# Editing a minibinder against a YbaK domain protein

The target was a YbaK/aminoacyl-tRNA synthetase-associated domain-containing protein.

Target sequence: MDNCESKLKKYISEHNIRAEHLRFEKSLHSVQELLRVTGLPLEEITKTIIFTGGDNGERTHEMRQSAVAAMIPAMFRVSASRLKEAVGFDVEIAMPKEALERTGYPVGGMPCFGYDAMLIVDPKVLDREYVYTGGGSEFSIIKMATSEILKFSPIIKRVTGKKSN

Starting binder sequence: SSWEPEGPDSRAWRDGNVTFFYVIDEDDETGELTVYIFRKRRNPRTGNSSNELLRRARVADRAEAFRLADRVRRAAQ

Structure prediction before any mutation:
Amino acid sequence: MDNCESKLKKYISEHNIRAEHLRFEKSLHSVQELLRVTGLPLEEITKTIIFTGGDNGERTHEMRQSAVAAMIPAMFRVSASRLKEAVGFDVEIAMPKEALERTGYPVGGMPCFGYDAMLIVDPKVLDREYVYTGGGSEFSIIKMATSEILKFSPIIKRVTGKKSN
Amino acid sequence: SSWEPEGPDSRAWRDGNVTFFYVIDEDDETGELTVYIFRKRRNPRTGNSSNELLRRARVADRAEAFRLADRVRRAAQ
Repeated sequence: MDNCESKLKKYISEHNIRAEHLRFEKSLHSVQELLRVTGLPLEEITKTIIFTGGDNGERTHEMRQSAVAAMIPAMFRVSASRLKEAVGFDVEIAMPKEALERTGYPVGGMPCFGYDAMLIVDPKVLDREYVYTGGGSEFSIIKMATSEILKFSPIIKRVTGKKSN
Repeated sequence: SSWEPEGPDSRAWRDGNVTFFYVIDEDDETGELTVYIFRKRRNPRTGNSSNELLRRARVADRAEAFRLADRVRRAAQ
């Protein structure tokens, strides 16, 4: 059991989050591998990408301290320009080590909750009643209702760009 | 109260602890527009908020999105 997986499952329990944690024996390190291993519909798969305020030095104290979590359908990429427009400041994708430090969860297993971040949800995520998101490790995902995600009161704005290959 | 801009494709109507808002998504390939219409409720004791999706619909243009959002708001108030 991954320590991050255990942390996330504890968070779910302690906060009464309605989410189903699913663990697999094989790594889900890419969307293609996830689809192959799980057989799940691509249109229900989401990813959460961590961004920061776009400056290694301090722009403002608050912006440098806050992570930005962009939740999108897995078939898309985040548009940095749309994300900047949505949050009101320059952003850059967090390097894997920084994403882990800021959220407590690894890239490849990033959930849409369980850490302090500004959560932005692309409206396309809401095209489905249920979605899958990172489960705390490359071996796990969470199934949850999109209505449950809305209870976190995320910012809802278009932040998707081009489709992924 | 009135619909105020929140960004290029979003407007909000604030009424105390309830906010109605909508977001328009334009498909990059087809140009098709989808409007998503929400009700946000703020708990005044805790400051916590939650969203509910009231309506998701394809629309022909941004004016139709606005008219639908306003109709949904009136029905839900």

All structures were computer models, and every effect on binding was predicted from them rather than measured.

## Round 1: Gly7→Tyr, Asp28→Trp, Tyr36→Glu and Glu52→Leu

Together, these edits underperformed the starting design, the initial baseline, in silico. Binder loop residue Asp28 had formed salt bridges with target Arg82 and Arg158, while binder Tyr36 lay against target Pro123 and Leu126. The variant docked differently, with Trp28 against target Val31, Leu42 and Met75, Tyr7 against target Pro96, Glu36 paired with target Arg77, and Leu52 without a steady partner. No single edit could be blamed.

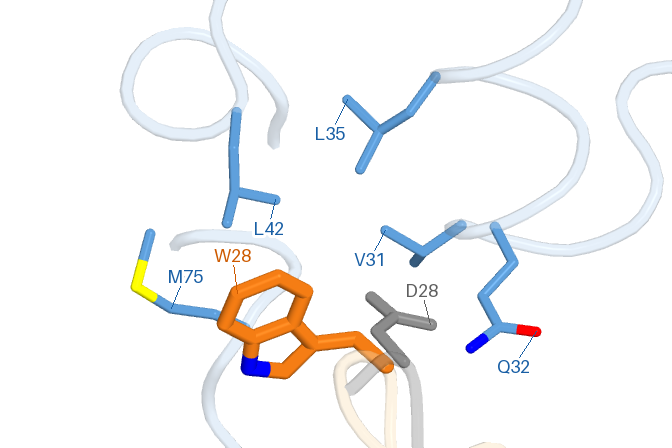
Asp28→Trp with the old binder laid onto the new pose, showing the old side chain in gray, the new one in orange, and target Val31, Gln32, Leu42 and Met75 in blue. In every panel, a dashed line is a polar contact in that particular model; the text goes by what most predictions agree on, which may be fewer bonds.

## Round 2: Ser50→Val

Ser50→Val matched the baseline in silico and was not kept. On the binder's fifth strand, serine and valine both rested against target Lys151, so the hydroxyl appeared dispensable. Neighboring Ser49 gained a backbone hydrogen bond to target Ser153 without evident benefit.

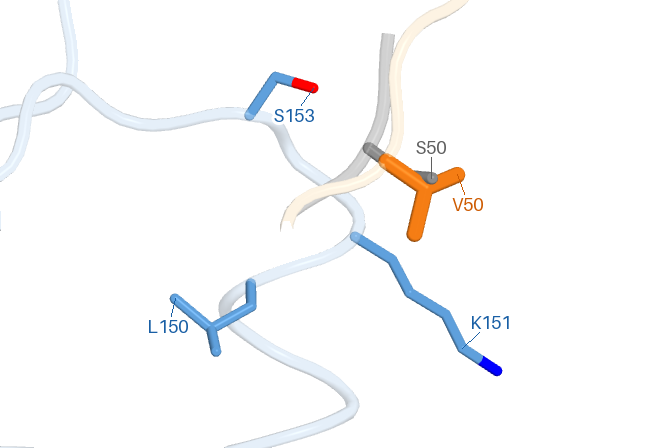
Ser50→Val beside target Leu150, Lys151 and Ser153.

## Round 3: Tyr36→Phe

Tyr36→Phe, on the fourth strand, underperformed in silico and was dropped. The ring still lay against target Pro123 and Leu126, but removing the hydroxyl removed the hydrogen bond to target Asp127. Tyrosine probably suited this spot because it served both the nonpolar patch and the adjacent carboxylate.

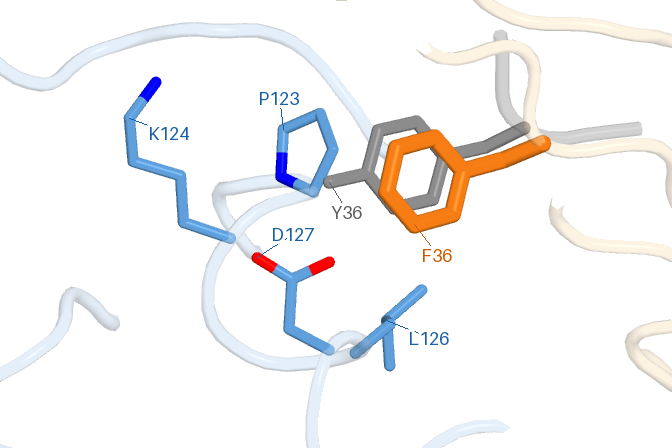
Tyr36→Phe beside target Pro123, Leu126 and Asp127.

## Round 4: Asp28→Tyr, Glu29→Lys, Ser50→Gly and Leu53→Tyr

This combination underperformed in silico, leaving the baseline in place. The binder adopted another pose, exchanging the Asp28 salt bridges for contacts between Tyr28 and target Val31, Leu42, Met75 and Ser164. Binder Lys29 and Gly50 only grazed the target, and Tyr53 found no lasting partner. As in round 1, an aromatic residue at position 28 accompanied the move, though neither round isolated it.

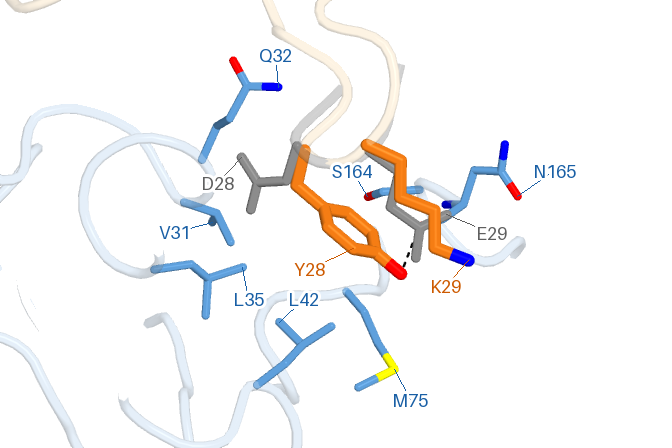
Asp28→Tyr and Glu29→Lys near target Val31, Gln32, Leu42, Met75 and Asn165, with the old binder laid onto the new pose.

## Round 5: Asp28→Met

Asp28→Met underperformed by a wide margin in silico and was discarded. Methionine touched target Gly161 but could not replace the salt bridges to target Arg82 and Arg158. Binder Asp9 paired with that Arg158 instead, while binder Arg62 brought a like charge close to it. The result suggested that this basic patch favored a carboxylate at position 28.

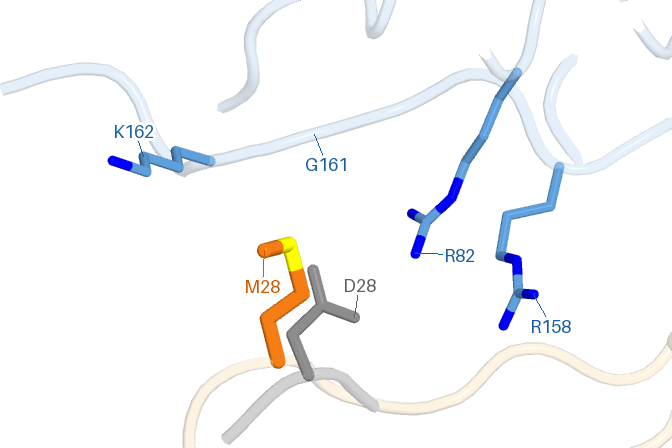
Asp28→Met among target Arg82, Arg158 and Gly161.

## Round 6: Glu26→Asp, Tyr36→Phe, Ser49→Asn and Arg56→Leu

In silico, this set greatly underperformed the baseline and was not adopted. Target Asp127 lost its hydrogen bond from binder Tyr36 and its salt bridge from binder Arg56, although binder Arg58 now paired with it. Binder Asp26 kept the backbone hydrogen bond to target Arg158, and Asn49 only brushed target Ser153.

Elsewhere, salt bridges from binder Asp25 to target Arg158 and from binder Asp28 to target Arg82 disappeared, as did the backbone hydrogen bond between binder Asn51 and target Leu150. The disruption around Asp127 plausibly contributed, but the edits could not be separated.

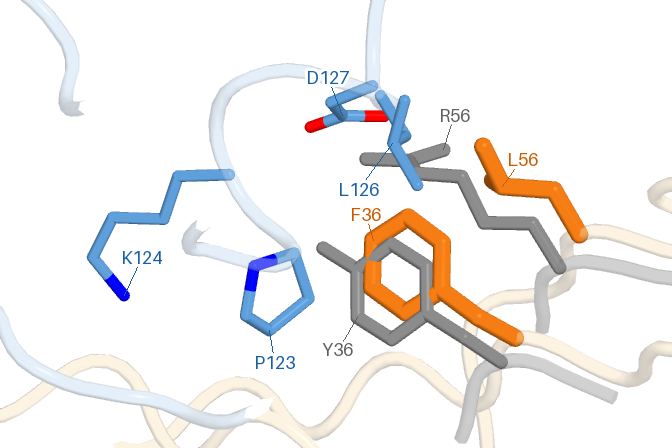
Tyr36→Phe and Arg56→Leu beside target Pro123, Leu126 and Asp127.

## Round 7: Asn51→Thr

Asn51→Thr outperformed the baseline in silico and was carried forward. This fifth-strand residue kept its packing and its backbone-to-backbone hydrogen bond with target Leu150, and added a hydrogen bond to target Ser153. That bond may have helped, as may the preference of β-branched threonine for strands.

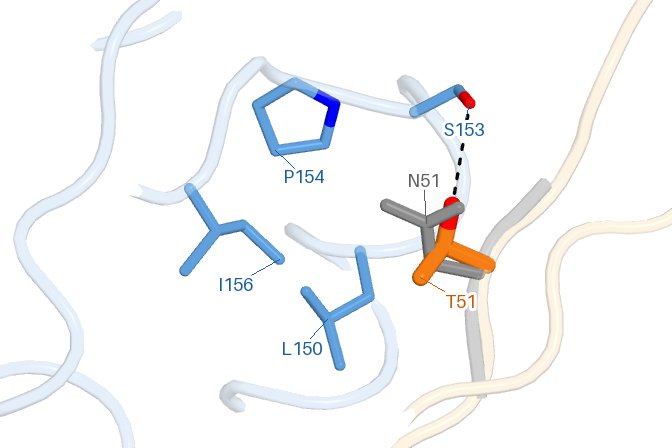
Asn51→Thr beside target Leu150, Ser153 and Ile156.

## Round 8: Arg56→Pro

Arg56→Pro fell far short of the new baseline in silico and was dropped. Arginine had lain against target Asp127 and formed a salt bridge with it, whereas proline made no stable contact. Binder Tyr36 also parted from target Leu126, and target Leu150 lost its contact with binder Phe38 and its backbone bond with binder Thr51. Proline lacks an amide hydrogen and may have distorted the fifth strand besides removing the charge.

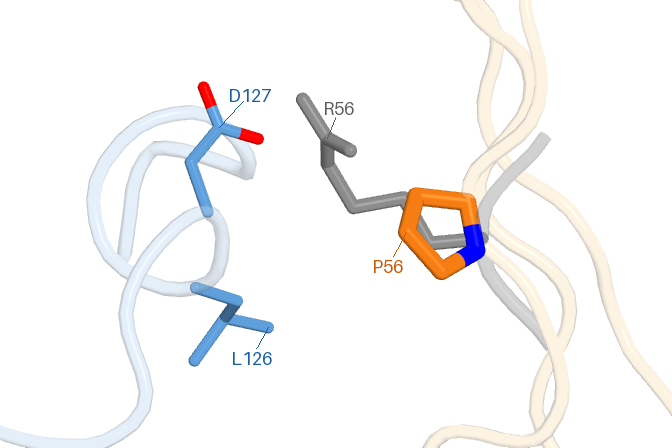
Arg56→Pro near target Leu126 and Asp127.

## Round 9: Thr51→Trp

Thr51→Trp performed about as well as the baseline in silico, so threonine stayed. Tryptophan preserved the backbone bond to target Leu150, spread over target Ser153 and Ile156, and hydrogen-bonded to the backbone of target Pro154. Threonine's hydrogen bond to Ser153 was lost, along with binder Phe21's contact with Ile156, so gains and losses may have canceled.

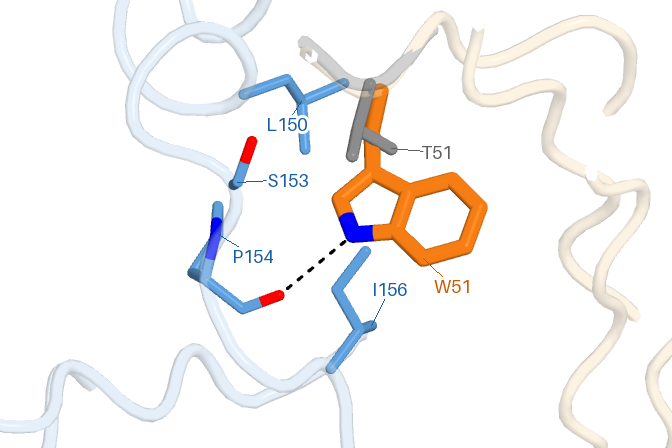
Thr51→Trp beside target Leu150, Ser153, Pro154 and Ile156.

## Round 10: Lys40→Gln

With Lys40→Gln, the design outperformed the baseline in silico and replaced it. On the fourth strand, both residues only skimmed target Ser153, which gained backbone hydrogen bonds from binder Ser49 and Ser50 and lost its bond from binder Thr51. Direct contacts did not explain the gain, which may have come from this nearby rearrangement or from removing a positive charge.

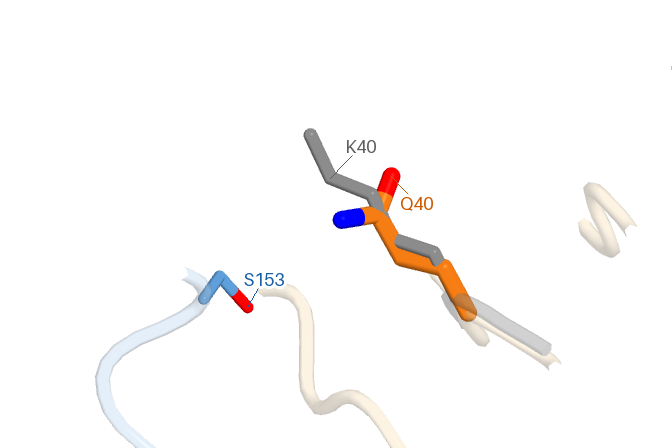
Lys40→Gln near target Ser153.

## Round 11: Gly7→Ser

Gly7→Ser left performance in silico essentially unchanged and was not retained. The first-strand glycine had no steady partner, and serine scarcely reached target Lys157. Binder Glu6 lost its backbone hydrogen bond to that lysine, suggesting that the bond mattered little.

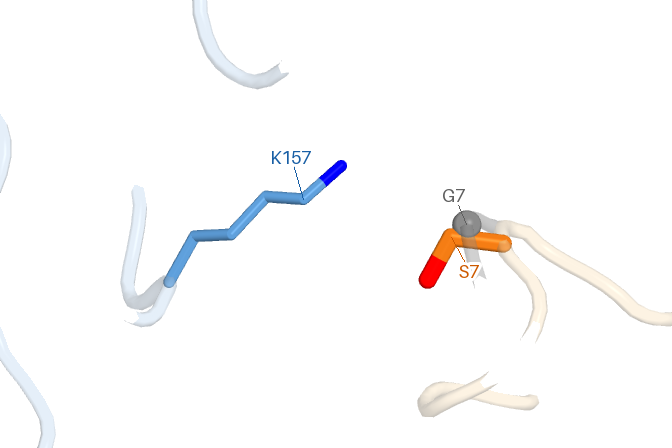
Gly7→Ser near target Lys157.

## Round 12: Ser50→Ala

Ser50→Ala was level with the baseline in silico and was set aside. The backbone hydrogen bond to target Ser153 survived, as expected for an interaction that needed no hydroxyl at binder position 50.

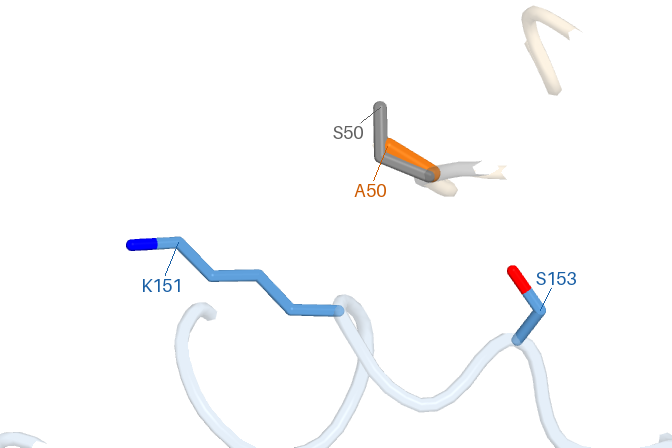
Ser50→Ala beside target Lys151 and Ser153.

## Round 13: Pro5→Asn

Pro5→Asn made no appreciable difference in silico, and proline remained. Neither residue engaged the target consistently from this first-strand position, which probably explained the tolerance.

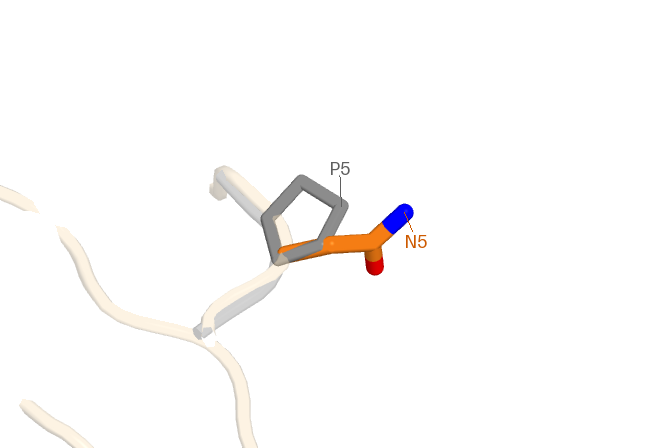
Pro5→Asn, with no target residue close enough to be drawn.

## Round 14: Phe38→Met

Phe38→Met roughly tied with the baseline in silico and was not kept. From the fourth strand, phenylalanine had covered target Leu126, Leu150 and Ile156. Methionine retained only Ile156, while binder Thr51 regained its hydrogen bond to target Ser153. This hydrophobic patch apparently did not require an aromatic ring.

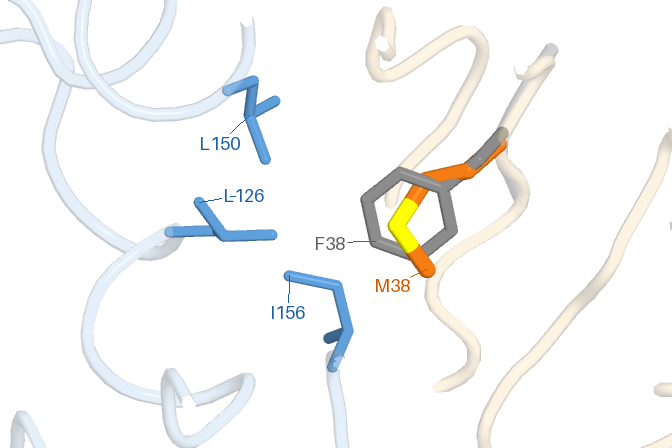
Phe38→Met facing target Leu126, Leu150 and Ile156.

## Round 15: Asp25→Pro, Tyr36→His, Ser50→Ala and Arg56→Glu

These edits heavily underperformed in silico, and the baseline stood. The variant could not be placed reliably, so its contacts were unknown. Proline removed the binder carboxylate that had paired with target Lys124 and Arg158, histidine replaced the tyrosine that had bonded to target Asp127, and glutamate reversed the charge facing that same aspartate. Any of these could have contributed, whereas Ser50→Ala alone had been neutral.

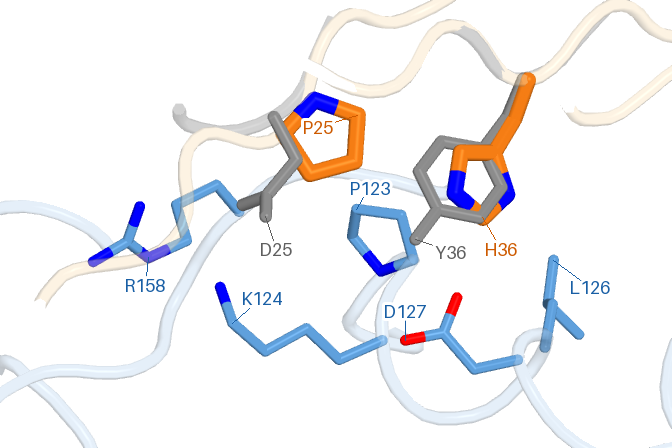
Asp25→Pro and Tyr36→His near target Lys124, Asp127 and Arg158, with the variant laid onto the earlier design's pose.

## Round 16: Glu26→Arg, Phe38→Leu, Ser50→Ala and Asp61→Ser

This combination outperformed the baseline in silico, and all its edits were carried forward. Binder Arg26, on the third strand, and Ala50 kept their backbone hydrogen bonds to target Arg158 and Ser153, respectively. Binder Leu38 held only target Leu150 from the patch that phenylalanine had covered, and loop position 61 had no steady contact before or after. Binder Tyr36 gained packing against target Asp127. These contacts did not clearly explain the improvement, and no single edit could be credited.

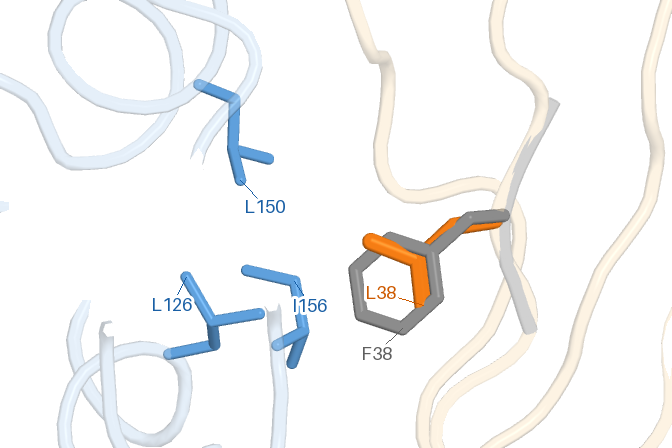
Phe38→Leu facing target Leu126, Leu150 and Ile156.

## Round 17: Thr51→Leu

Thr51→Leu was on a par with the baseline in silico and was not adopted. Leucine kept the backbone bond and packing with target Leu150 and also reached target Ile156, while binder Tyr36 lost its packing against target Asp127. As with tryptophan, added nonpolar contact brought no net gain, and β-branching appeared unnecessary.

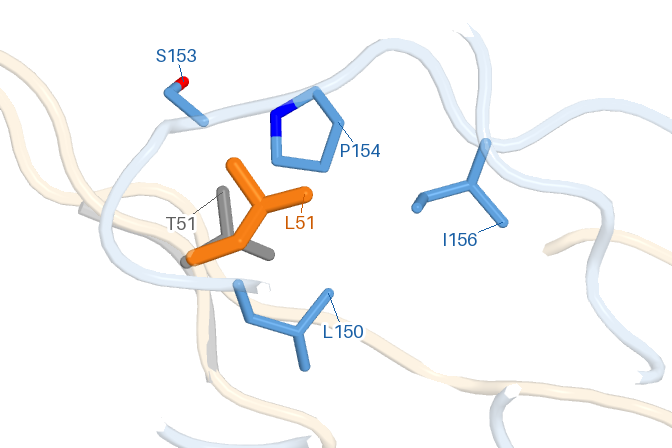
Thr51→Leu beside target Leu150, Ser153 and Ile156.

## Round 18: Arg56→Glu

Arg56→Glu severely underperformed in silico and was rejected. No reliable pose emerged. Arginine had formed a salt bridge with target Asp127, which glutamate would be expected to repel. This reversal alone could therefore have accounted for the result of round 15.

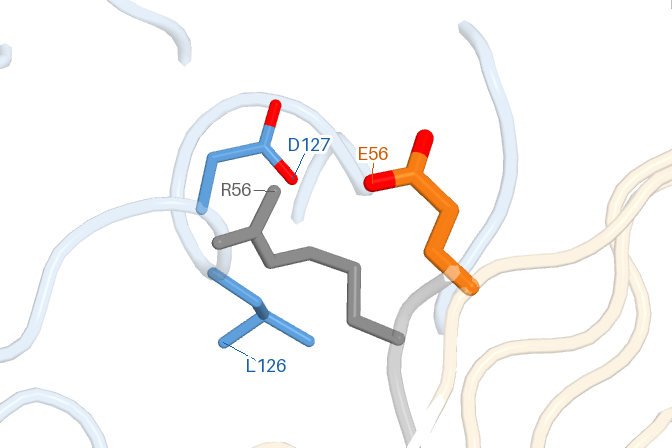
Arg56→Glu shown with target Leu126 and Asp127.

## The final design

The best design came from round 16 and far outperformed the start in silico, with a confidently predicted interface. It carried Glu26→Arg, Phe38→Leu, Lys40→Gln, Ser50→Ala, Asn51→Thr and Asp61→Ser.

Final binder sequence: SSWEPEGPDSRAWRDGNVTFFYVIDRDDETGELTVYILRQRRNPRTGNSATELLRRARVASRAEAFRLADRVRRAAQ

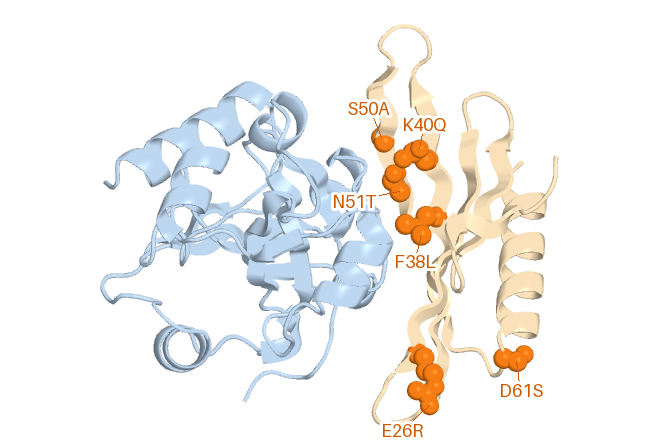
The final complex, with the target in pale blue, the binder in pale orange and the side chains that differ from the start as orange spheres.

## What the predictions favored

The clearest predicted preferences were for complementary charges and hydrogen bonds. Target Asp127 was best served by binder Arg56 and by Tyr36, whose ring also covered target Pro123 and Leu126. Binder position 28 favored an acidic side chain, which in the final model paired with target Arg158. Binder Asp25 bridged target Lys124 and Arg158, and binder Glu29 paired with target Lys163, although neither was edited alone.

The target's hydrophobic patch was met by nonpolar binder residues: Phe21 and Val23 at target Ile156, Leu38 at target Leu150, and Leu53 at target Leu126. Position 38 also accommodated phenylalanine or methionine. Binder positions 49 to 51 supplied backbone hydrogen bonds to target Ser153 and Leu150. Position 50 accepted serine, alanine or valine, while position 51 favored threonine over asparagine and gained nothing further from leucine or tryptophan. Glutamine was preferred to lysine at position 40.

The predictions argued against removing the charge at position 28 or the hydroxyl at position 36, and against proline or an acidic residue at position 56. They also disfavored the combinations with an aromatic residue at position 28, which moved the binder to a different pose.